A phenylalanine on a helix of the target, an actinomycete adenine phosphoribosyltransferase, sits against a cluster of hydrophobic side chains from the starting nanobody. All structures and binding outcomes here are computed rather than measured.

Target sequence: MSGPVGDAGAEVAATVSTGMRDVQDFPLPGVLFKDISPLLADPQAFGMAVRALADAARAAGGVDLVSGVEARGFVLAAALANELNCGLVLVRKAGKLPPPTVTREYQLEYGTAVLEVPLGVLDGRRVYVVDDVLATGGTLAAATQLLTEAGAEISGTGVLLEIGFLNGRAALSGLSGSSGPRVTALLRV

Starting nanobody: QVQLQESGGGLVQAGGSLRLSCAASGQTSSIGLTGWFRQAPGKEREFVALILSRNGNTYYADSVQGRFTISRDNAETTVYLQMNSLKPEDTAVYYCAAGRLIDGISTGLFAYWGQGTQVTVSS

Co-folded model of the target and the binder:
């Protein structure tokens, strides 16, 4: 099979691929930044991506809240929560949410993260987690673990782009020891 | 800026071995990961192997798992691809690629690419 590949079909994968721009050495030397501004600014492309994520979230069962990791995950999570007619909860780096919060430090492949979520809003809630890119899975795994520690049930995870050879899905599955939340990637490379 | 130079390509009989080298120069402190890709005529470039600088973790394509080994020298400026049990389907131009992975930043991984080195495996 040639052309863009993803969990929501070739048309969605092609749309996401076209809506991403590579920016070399941004924000630091050595980084190849995936700029999603063209996708976000195109109402047809953005709408298609959000509807594809909503379909995946509905297939995972009921969703009470969508969660996103700062910063670009917030944009996707807000659009998805609105599409699903459900609530939104943010995962932020420590010190950026007003107290009271649940906070944890996590060791990642390339450093550490100190993340936090609001206390008292997640207990027993089914949460669908979104972000723009799944690479090694370290950030999403940390966010998922934090949400679970705060009382949430994770219904699934959705991303625009998965870098398949980094096996980020395995990092998310490792949280349960056998299988983890369903992962949907609109574009896989 | 980082410049990558591949070496070690050539012609080898099936079942043989080759070792490719990727030497990095310039702002090498900006490199957090290095990998190898390959492209056979008429095909898309495909992932071969990757090594992370910080912890040494390695990743391999299924097609080369167990036959190829990626490693780096103590100075961390040269990355090697040891290719054993070579097959005609391993024939391709092999590219070294490098970049930096930063927590919380969505990346495509590889900002820098070498010019490529030809590997030809005869039957």
């Amino acid at each position: 099979m040639s052309g863009p590949v993803g969990d929501a079909g070739a048309e969605v994968a092609a749309t996401v691929s076209t809506g991403m721009r590579d920016v070399q050495d941004f924000p630091l030397p050595g980084v190849l930044f995936k700029d999603i501004s063209p996708l976000l600014a195109d109402p047809q492309a953005f709408g298609m991506a959000v509807r594809a994520l909503a379909d995946a979230a509905r297939a995972a069962g009921g969703v009470d809240l969508v969660s996103g990791v700062e910063a670009r995950g917030f944009v996707l999570a807000a659009a998805l929560a609105n599409e699903l007619n459900c609530g939104l909860v943010l995962v932020r780096k420590a010190g950026k949410l007003p107290p009271p919060t649940v906070t944890r430090e996590y060791q990642l492949e390339y450093g550490t993260a100190v993340l936090e979520v609001p206390l008292g809003v997640l207990d027993g809630r089914r949460v669908y987690v979104v972000d723009d890119v799944l690479a090694t899975g370290g950030t999403l795994a940390a966010a998922t673990q934090l949400l679970t520690e705060a009382g949430a049930e994770i219904s699934g995870t959705g991303v625009l782009l998965e870098i398949g050879f980094l096996n980020g899905r395995a990092a998310l599955s490792g949280l349960s020891g056998s299988s983890g939340p369903r992962v949907t990637a609109l574009l896989r490379v | 800026q980082v410049q990558l130079q591949e070496s070690g390509g050539g012609l080898v009989q099936a079942g043989g071995s080759l070792r490719l080298s990727c030497a990095a120069s310039g702002q090498t402190s900006s490199i957090g990961l290095t990998g190898w890709f390959r492209q056979a005529p008429g095909k898309e470039r495909e992932f071969v192997a990757l090594i992370l600088s910080r912890n040494g973790n390695t990743y391999y394509a299924d097609s080369v798992q167990g036959r190829f080994t990626i490693s780096r020298d103590n100075a961390e400026t040269t990355v090697y691809l040891q290719m054993n049990s070579l097959k005609p389907e391993d024939t391709a131009v092999y590219y070294c690629a490098a970049g930096r992975l930063i927590d919380g930043i969505s990346t495509g991984l590889f900002a820098y690419w070498g010019q490529g080195t030809q590997v030809t495996v005869s039957s």

Numbering runs sequentially along each chain and follows no antibody scheme. The phenylalanine is target Phe165, met by binder Phe37, Phe47, Leu50, Leu109 and Phe110. The binder's CDR2 faces the target loop bearing Glu109 and Tyr110, while CDR3 runs along target residues 24 to 34. Each trial alters the parent sequence, the best design up to that point.

Carrying Tyr59→Leu, the binder is predicted to bind far less well than the parent sequence. This CDR2 residue rests against target Leu166 both before and after the change, so the contacts do not explain the loss. Tyrosine stays.

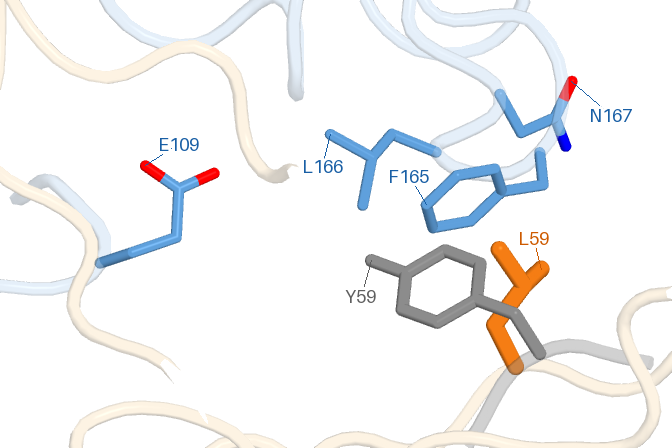
Tyr59→Leu near target Glu109, Phe165 and Leu166, with the old side chain in gray, the new one in orange and target residues in blue. Throughout, dashed lines are the polar contacts of just the one model drawn; the text goes by what most predictions agree on, which may be fewer bonds.

The Ser106→Asn/Leu109→Tyr pair severely compromises predicted affinity and is dropped. In CDR3, Ser106 makes a backbone hydrogen bond with target Lys34 and also bonds to Arg72, while Leu109 nestles against target Ile163, Phe165 and Leu166. The variant cannot be placed reliably on the target. Both replacements are larger, so crowding is plausible, but neither can be blamed alone.

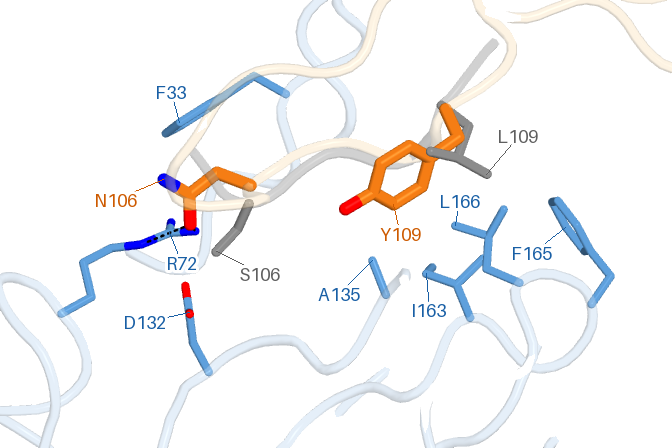
Ser106→Asn/Leu109→Tyr among target Arg72, Asp132, Ile163, Phe165 and Leu166.

With Ile105→Arg, the modelled binder holds the target less firmly. The CDR3 isoleucine lies against target Pro27, whereas arginine reaches the backbone of Glu70, touches Thr139 and forms salt bridges with Asp131 and Asp132. Binder Ile102 also loses target Val31. The charge pairs may not repay the lost hydrophobic contact and the cost of taking charged groups out of water. Isoleucine is retained.

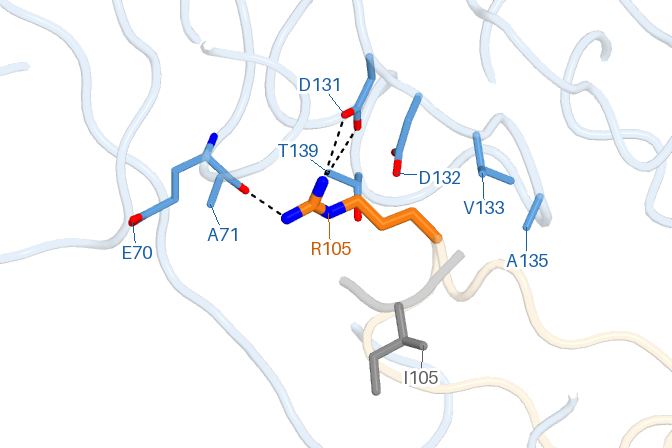
Ile105→Arg near target Glu70, Asp131, Asp132 and Thr139, with the old binder laid onto the new pose.

The sequence containing Leu52→Arg/Leu101→Met is expected to bind about as tightly as the parent sequence. In CDR2, Leu52 only grazes target Glu109, and arginine turns this into a salt bridge. In CDR3, methionine trades Leu101's contact with target Tyr110 for one with Thr136. The changes may offset each other or may both matter little, and neither is kept.

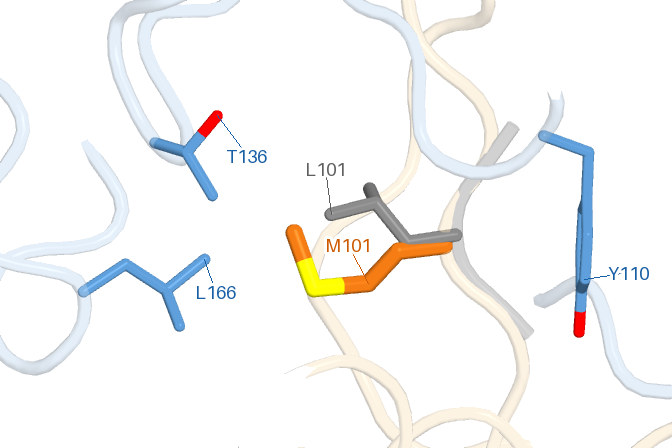
Leu101→Met beside target Tyr110, Thr136 and Leu166.

After Arg54→Gly/Asp103→Leu, the binder's predicted hold on the target is about the same. Glycine gives up the CDR2 arginine's hydrogen bonds to the backbone of target Leu108 and Glu109, along with its contact with Tyr110. In CDR3, leucine loses the aspartate's bond to target Thr139 but keeps Leu108 and adds Tyr110 and Ala113. New packing may compensate for lost hydrogen bonds. The parent sequence stands.

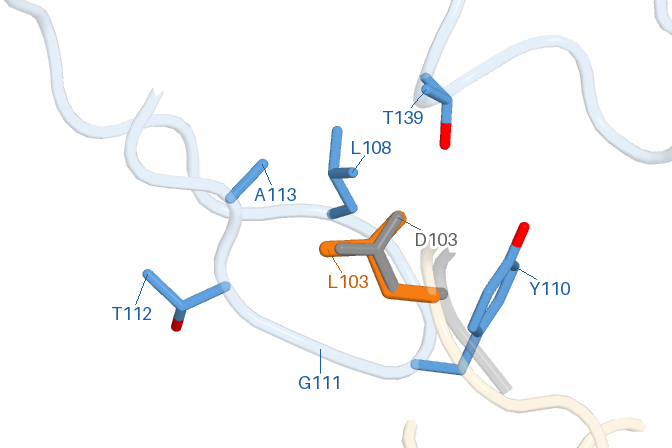
Asp103→Leu near target Leu108, Tyr110, Ala113 and Thr139.

Carrying Ile102→Val, the binder is essentially unchanged in computed binding. Both side chains at this CDR3 position meet target Leu28 and Val31, which suggests that isoleucine's extra carbon adds little. With nothing gained, Ile102 remains.

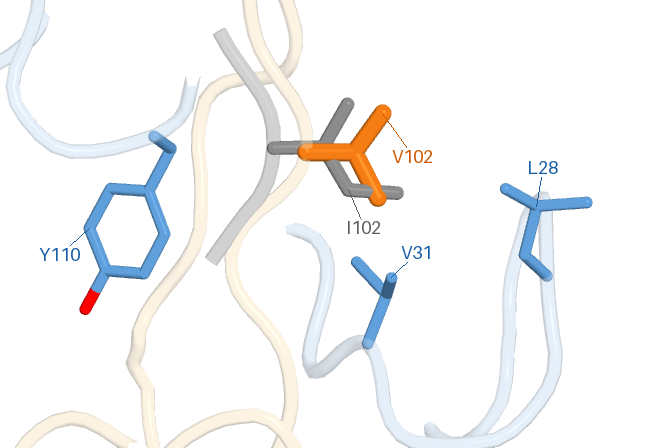
Ile102→Val against target Leu28 and Val31.

The Arg54→Leu/Ser106→Asn pair lowers predicted affinity and is set aside. Leucine still touches target Tyr110 but cannot hydrogen bond to the neighbouring backbone. Asparagine lies against target Val133, without serine's bonds to Lys34 and Arg72. Arg54 was removed earlier without a net loss, so suspicion leans toward position 106, though neither trial isolates it.

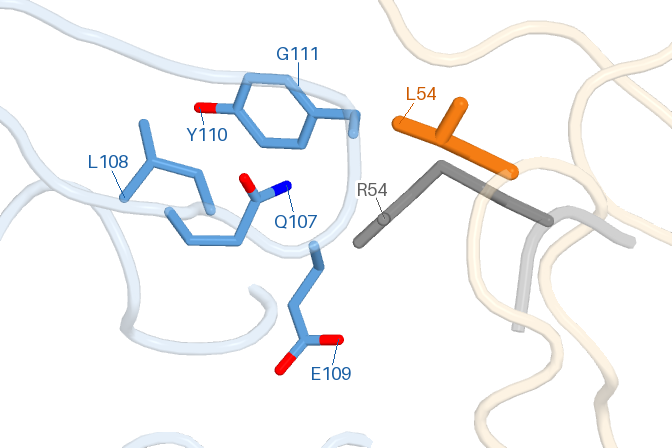
Arg54→Leu beside target Leu108, Glu109 and Tyr110.

With Tyr112→Asn, the binder is predicted to hold the target far less firmly. This CDR3 tyrosine lies over target Asp25 and Gly30, hydrogen bonding to Asp25 and to the Gly30 backbone. The variant yields no trustworthy pose. Glycine leaves the backbone exposed for a flat ring to cover, and asparagine is probably too short to do the same job. Tyrosine stays.

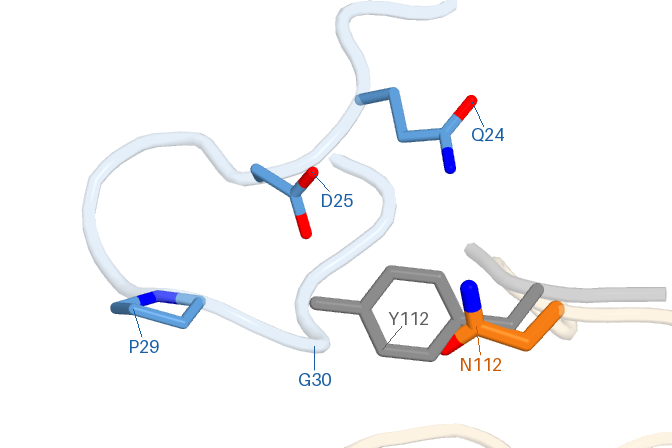
Tyr112→Asn near target Gln24, Asp25, Pro29 and Gly30.

The sequence containing Ser30→Lys/Asp103→Pro binds more tightly in the prediction and becomes the parent sequence. In CDR1, Ser30 touches target Pro29, whereas lysine finds no lasting partner. Proline exchanges the aspartate's contacts with target Leu108 and Thr139 for packing against Tyr110 and Gly111. Elsewhere, binder Leu50 reaches target Leu166 and binder Thr107 bonds to the Leu32 backbone, while packing against target Gln24 and Asp25 lessens. Proline may steady CDR3 in a suitable shape, but the gain belongs to the pair.

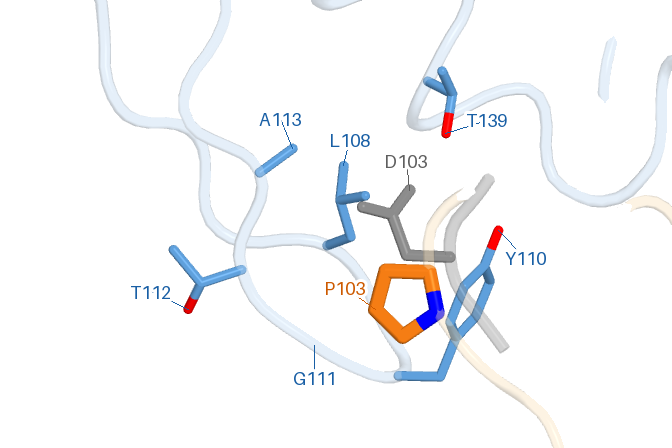
Asp103→Pro near target Leu108, Tyr110, Gly111 and Thr139.

After Arg100→Glu/Ile102→Phe, the binder is expected to hold on far more loosely than the parent sequence does. Arg100 in CDR3 stretches across target Leu28, Gly30 and Val31 and makes a backbone hydrogen bond with Gly30, while Ile102 shares Leu28 and Val31. No dependable pose emerges for the variant. A shorter, acidic residue near target Asp25 could be responsible, as could a bulky ring in place of isoleucine. Both changes are discarded.

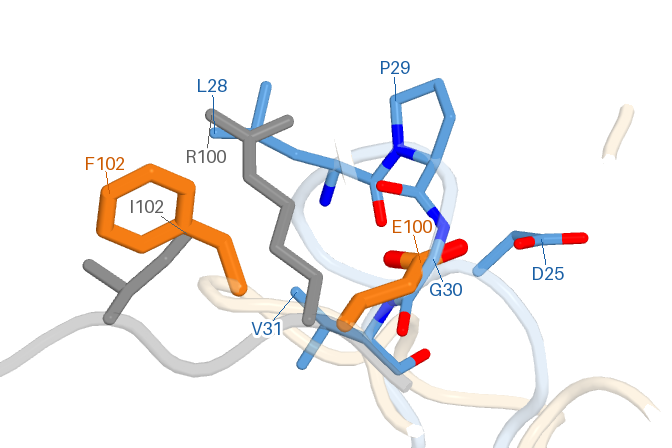
Arg100→Glu/Ile102→Phe near target Asp25, Leu28, Gly30 and Val31, with the variant laid onto the earlier design's pose.

Carrying Tyr59→His/Leu109→Ile, the binder is greatly impaired in predicted binding. In the current parent sequence, Tyr59 bonds to target Glu109 as well as resting on Leu166, whereas histidine merely brushes the area around Leu166. Isoleucine keeps target Ile163 and Leu166 but loses Phe165, perhaps because it branches closer to the backbone than leucine does. Either loss could matter, and the pair is rejected.

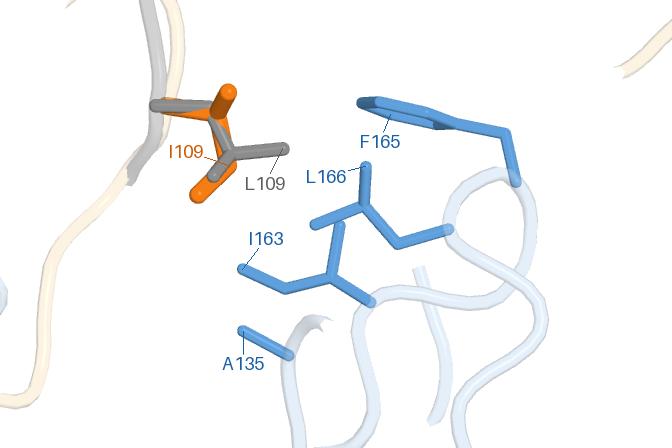
Leu109→Ile beside target Ile163, Phe165 and Leu166.

The Ala111→Ser change sharply reduces computed affinity. Like alanine, serine at this CDR3 position touches target Gly30 and bonds through its backbone to Gln24, and it adds hydrogen bonds to the backbone of Gly30 and Leu32. However, binder Ser106 loses its bonds to target Lys34 and Arg72. Accommodating the hydroxyl may shift the loop, so that a local gain costs more elsewhere. Alanine is retained.

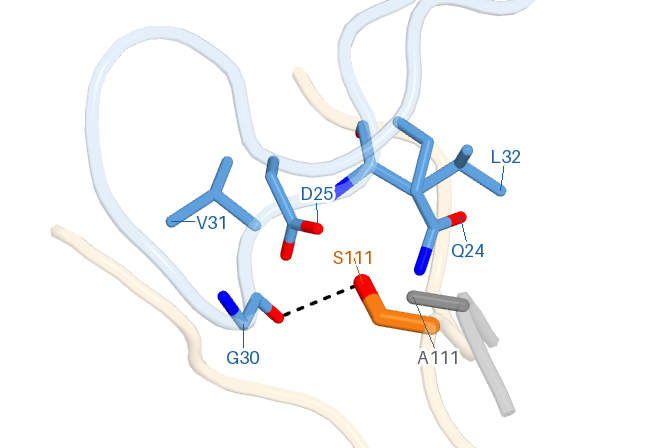
Ala111→Ser among target Gln24, Gly30 and Leu32.

With Leu52→Phe, the modelled binder holds the target more firmly, and this variant becomes the parent sequence. Leucine contacts only target Glu109, while phenylalanine also reaches Thr136 and Leu166, and binder Asn57 settles against Glu109. The broad ring appears to fill space between the Glu109 loop and the Leu166 helix. The earlier arginine, tested with a second change, reached Glu109 without a net gain, so packing seems more useful here than charge.

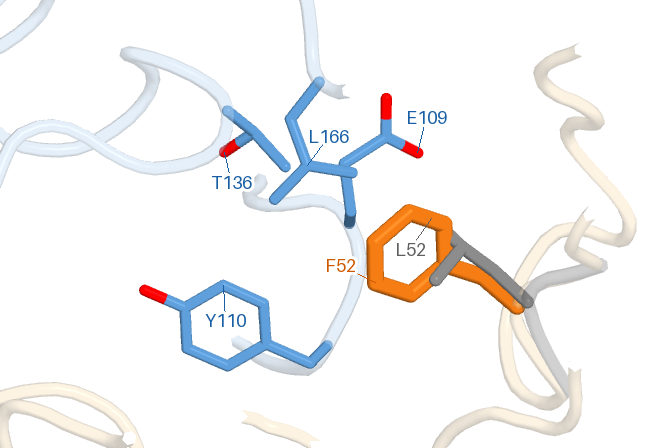
Leu52→Phe among target Glu109, Thr136 and Leu166.

The sequence containing Ser106→Tyr is predicted to bind more loosely and is not kept. Serine now bonds to target Asp132 and touches Val133, alongside its backbone bond with Lys34. Tyrosine loses all of these and lies against target Tyr110 instead. Together with the asparagine variants, this suggests a site with room only for a small side chain.

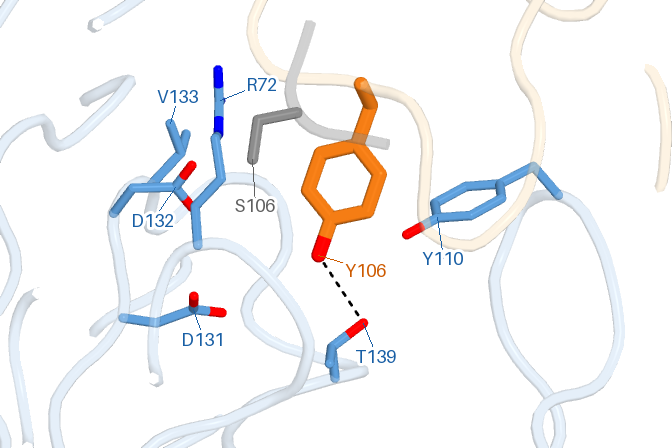
Ser106→Tyr near target Arg72, Tyr110, Asp132 and Val133.

After Arg54→Lys/Tyr59→Thr, the binder is expected to hold on about as tightly as the parent sequence, which stays in place. Lysine preserves arginine's bond to target Gln107 and contact with Tyr110, and bonds to the backbone of Gly111 instead of Leu108. Threonine loses target Glu109 and Leu166, and binder Leu50 and Phe52 also lose Leu166. The contacts do not explain why this is tolerated when the other Tyr59 variants fare so badly, although both the accompanying change and the parent sequence differ.

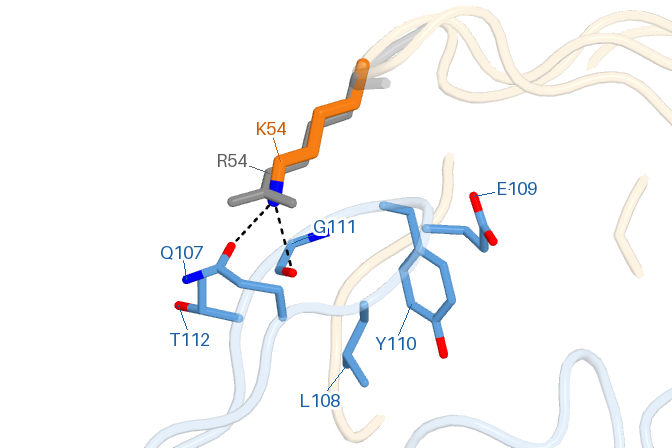
Arg54→Lys beside target Gln107, Leu108, Tyr110 and Gly111.

Carrying Pro103→Leu, the binder is impaired in predicted binding, so proline stays. Leucine keeps target Tyr110 and swaps Gly111 for Leu108, Thr112 and Ala113, but binder Thr107 loses its bond to the target Leu32 backbone. That bond was present in the earlier Leu103 variant, so leucine does not rule it out. Since wider contact brings no benefit, proline's advantage may lie in restraining the loop.

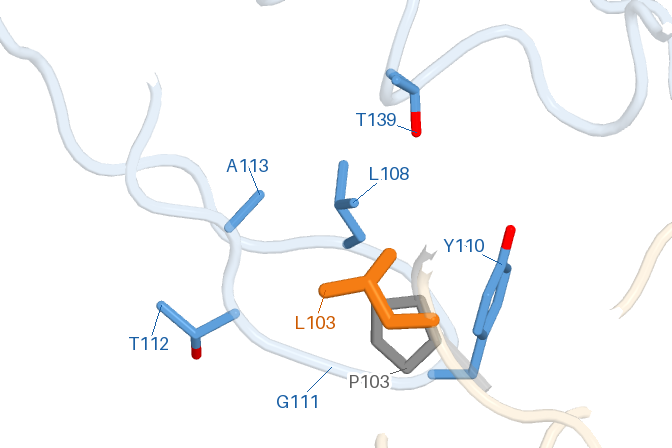
Pro103→Leu near target Leu108, Tyr110, Gly111, Thr112 and Ala113.

The best design overall carries Ser30→Lys/Leu52→Phe/Asp103→Pro. It is predicted to bind far better than the starting nanobody, with a confidently modelled interface.

Final nanobody: QVQLQESGGGLVQAGGSLRLSCAASGQTSKIGLTGWFRQAPGKEREFVALIFSRNGNTYYADSVQGRFTISRDNAETTVYLQMNSLKPEDTAVYYCAAGRLIPGISTGLFAYWGQGTQVTVSS

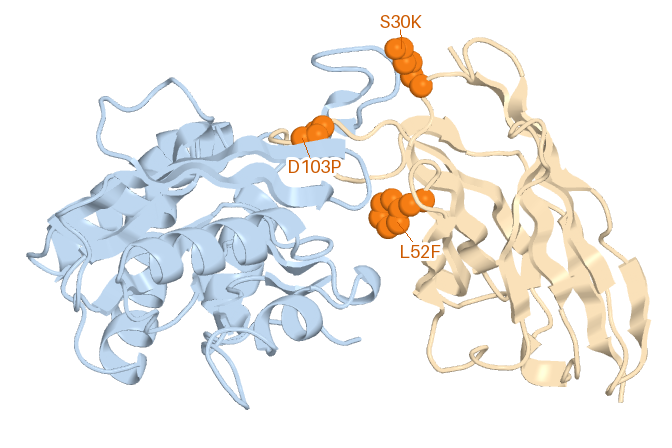
The final complex, with the target in pale blue, the binder in pale orange and the side chains that differ from the start as orange spheres.

The predictions favor a hydrophobic surround for target Phe165 and Leu166, supplied by binder Phe37, Phe47, Leu50, Leu109 and Phe110, with an aromatic ring at position 52 bridging toward target Glu109. Binder Asn55, Asn57 and Tyr59 offer hydrogen bonds to that glutamate. Tyrosine is the safest choice at 59, though threonine is tolerated in one pairing, and position 54 appears more forgiving.

In CDR3, they favor isoleucine or valine at 102, proline at 103, hydrophobic isoleucine at 105, a small serine at 106, alanine at 111 and tyrosine at 112 over target Gly30. Arg100 and Leu109 are best preserved, although each was replaced only alongside another change, and Lys30 has no demonstrated role of its own. The changes to avoid are added bulk at 106, arginine at 105, a hydroxyl at 111 and a short polar side chain at 112. Above all, the predictions favor keeping CDR3's backbone bonds to target Gly30, Leu32 and Lys34 over adding salt bridges or hydrogen bonds that disturb the loop's fit.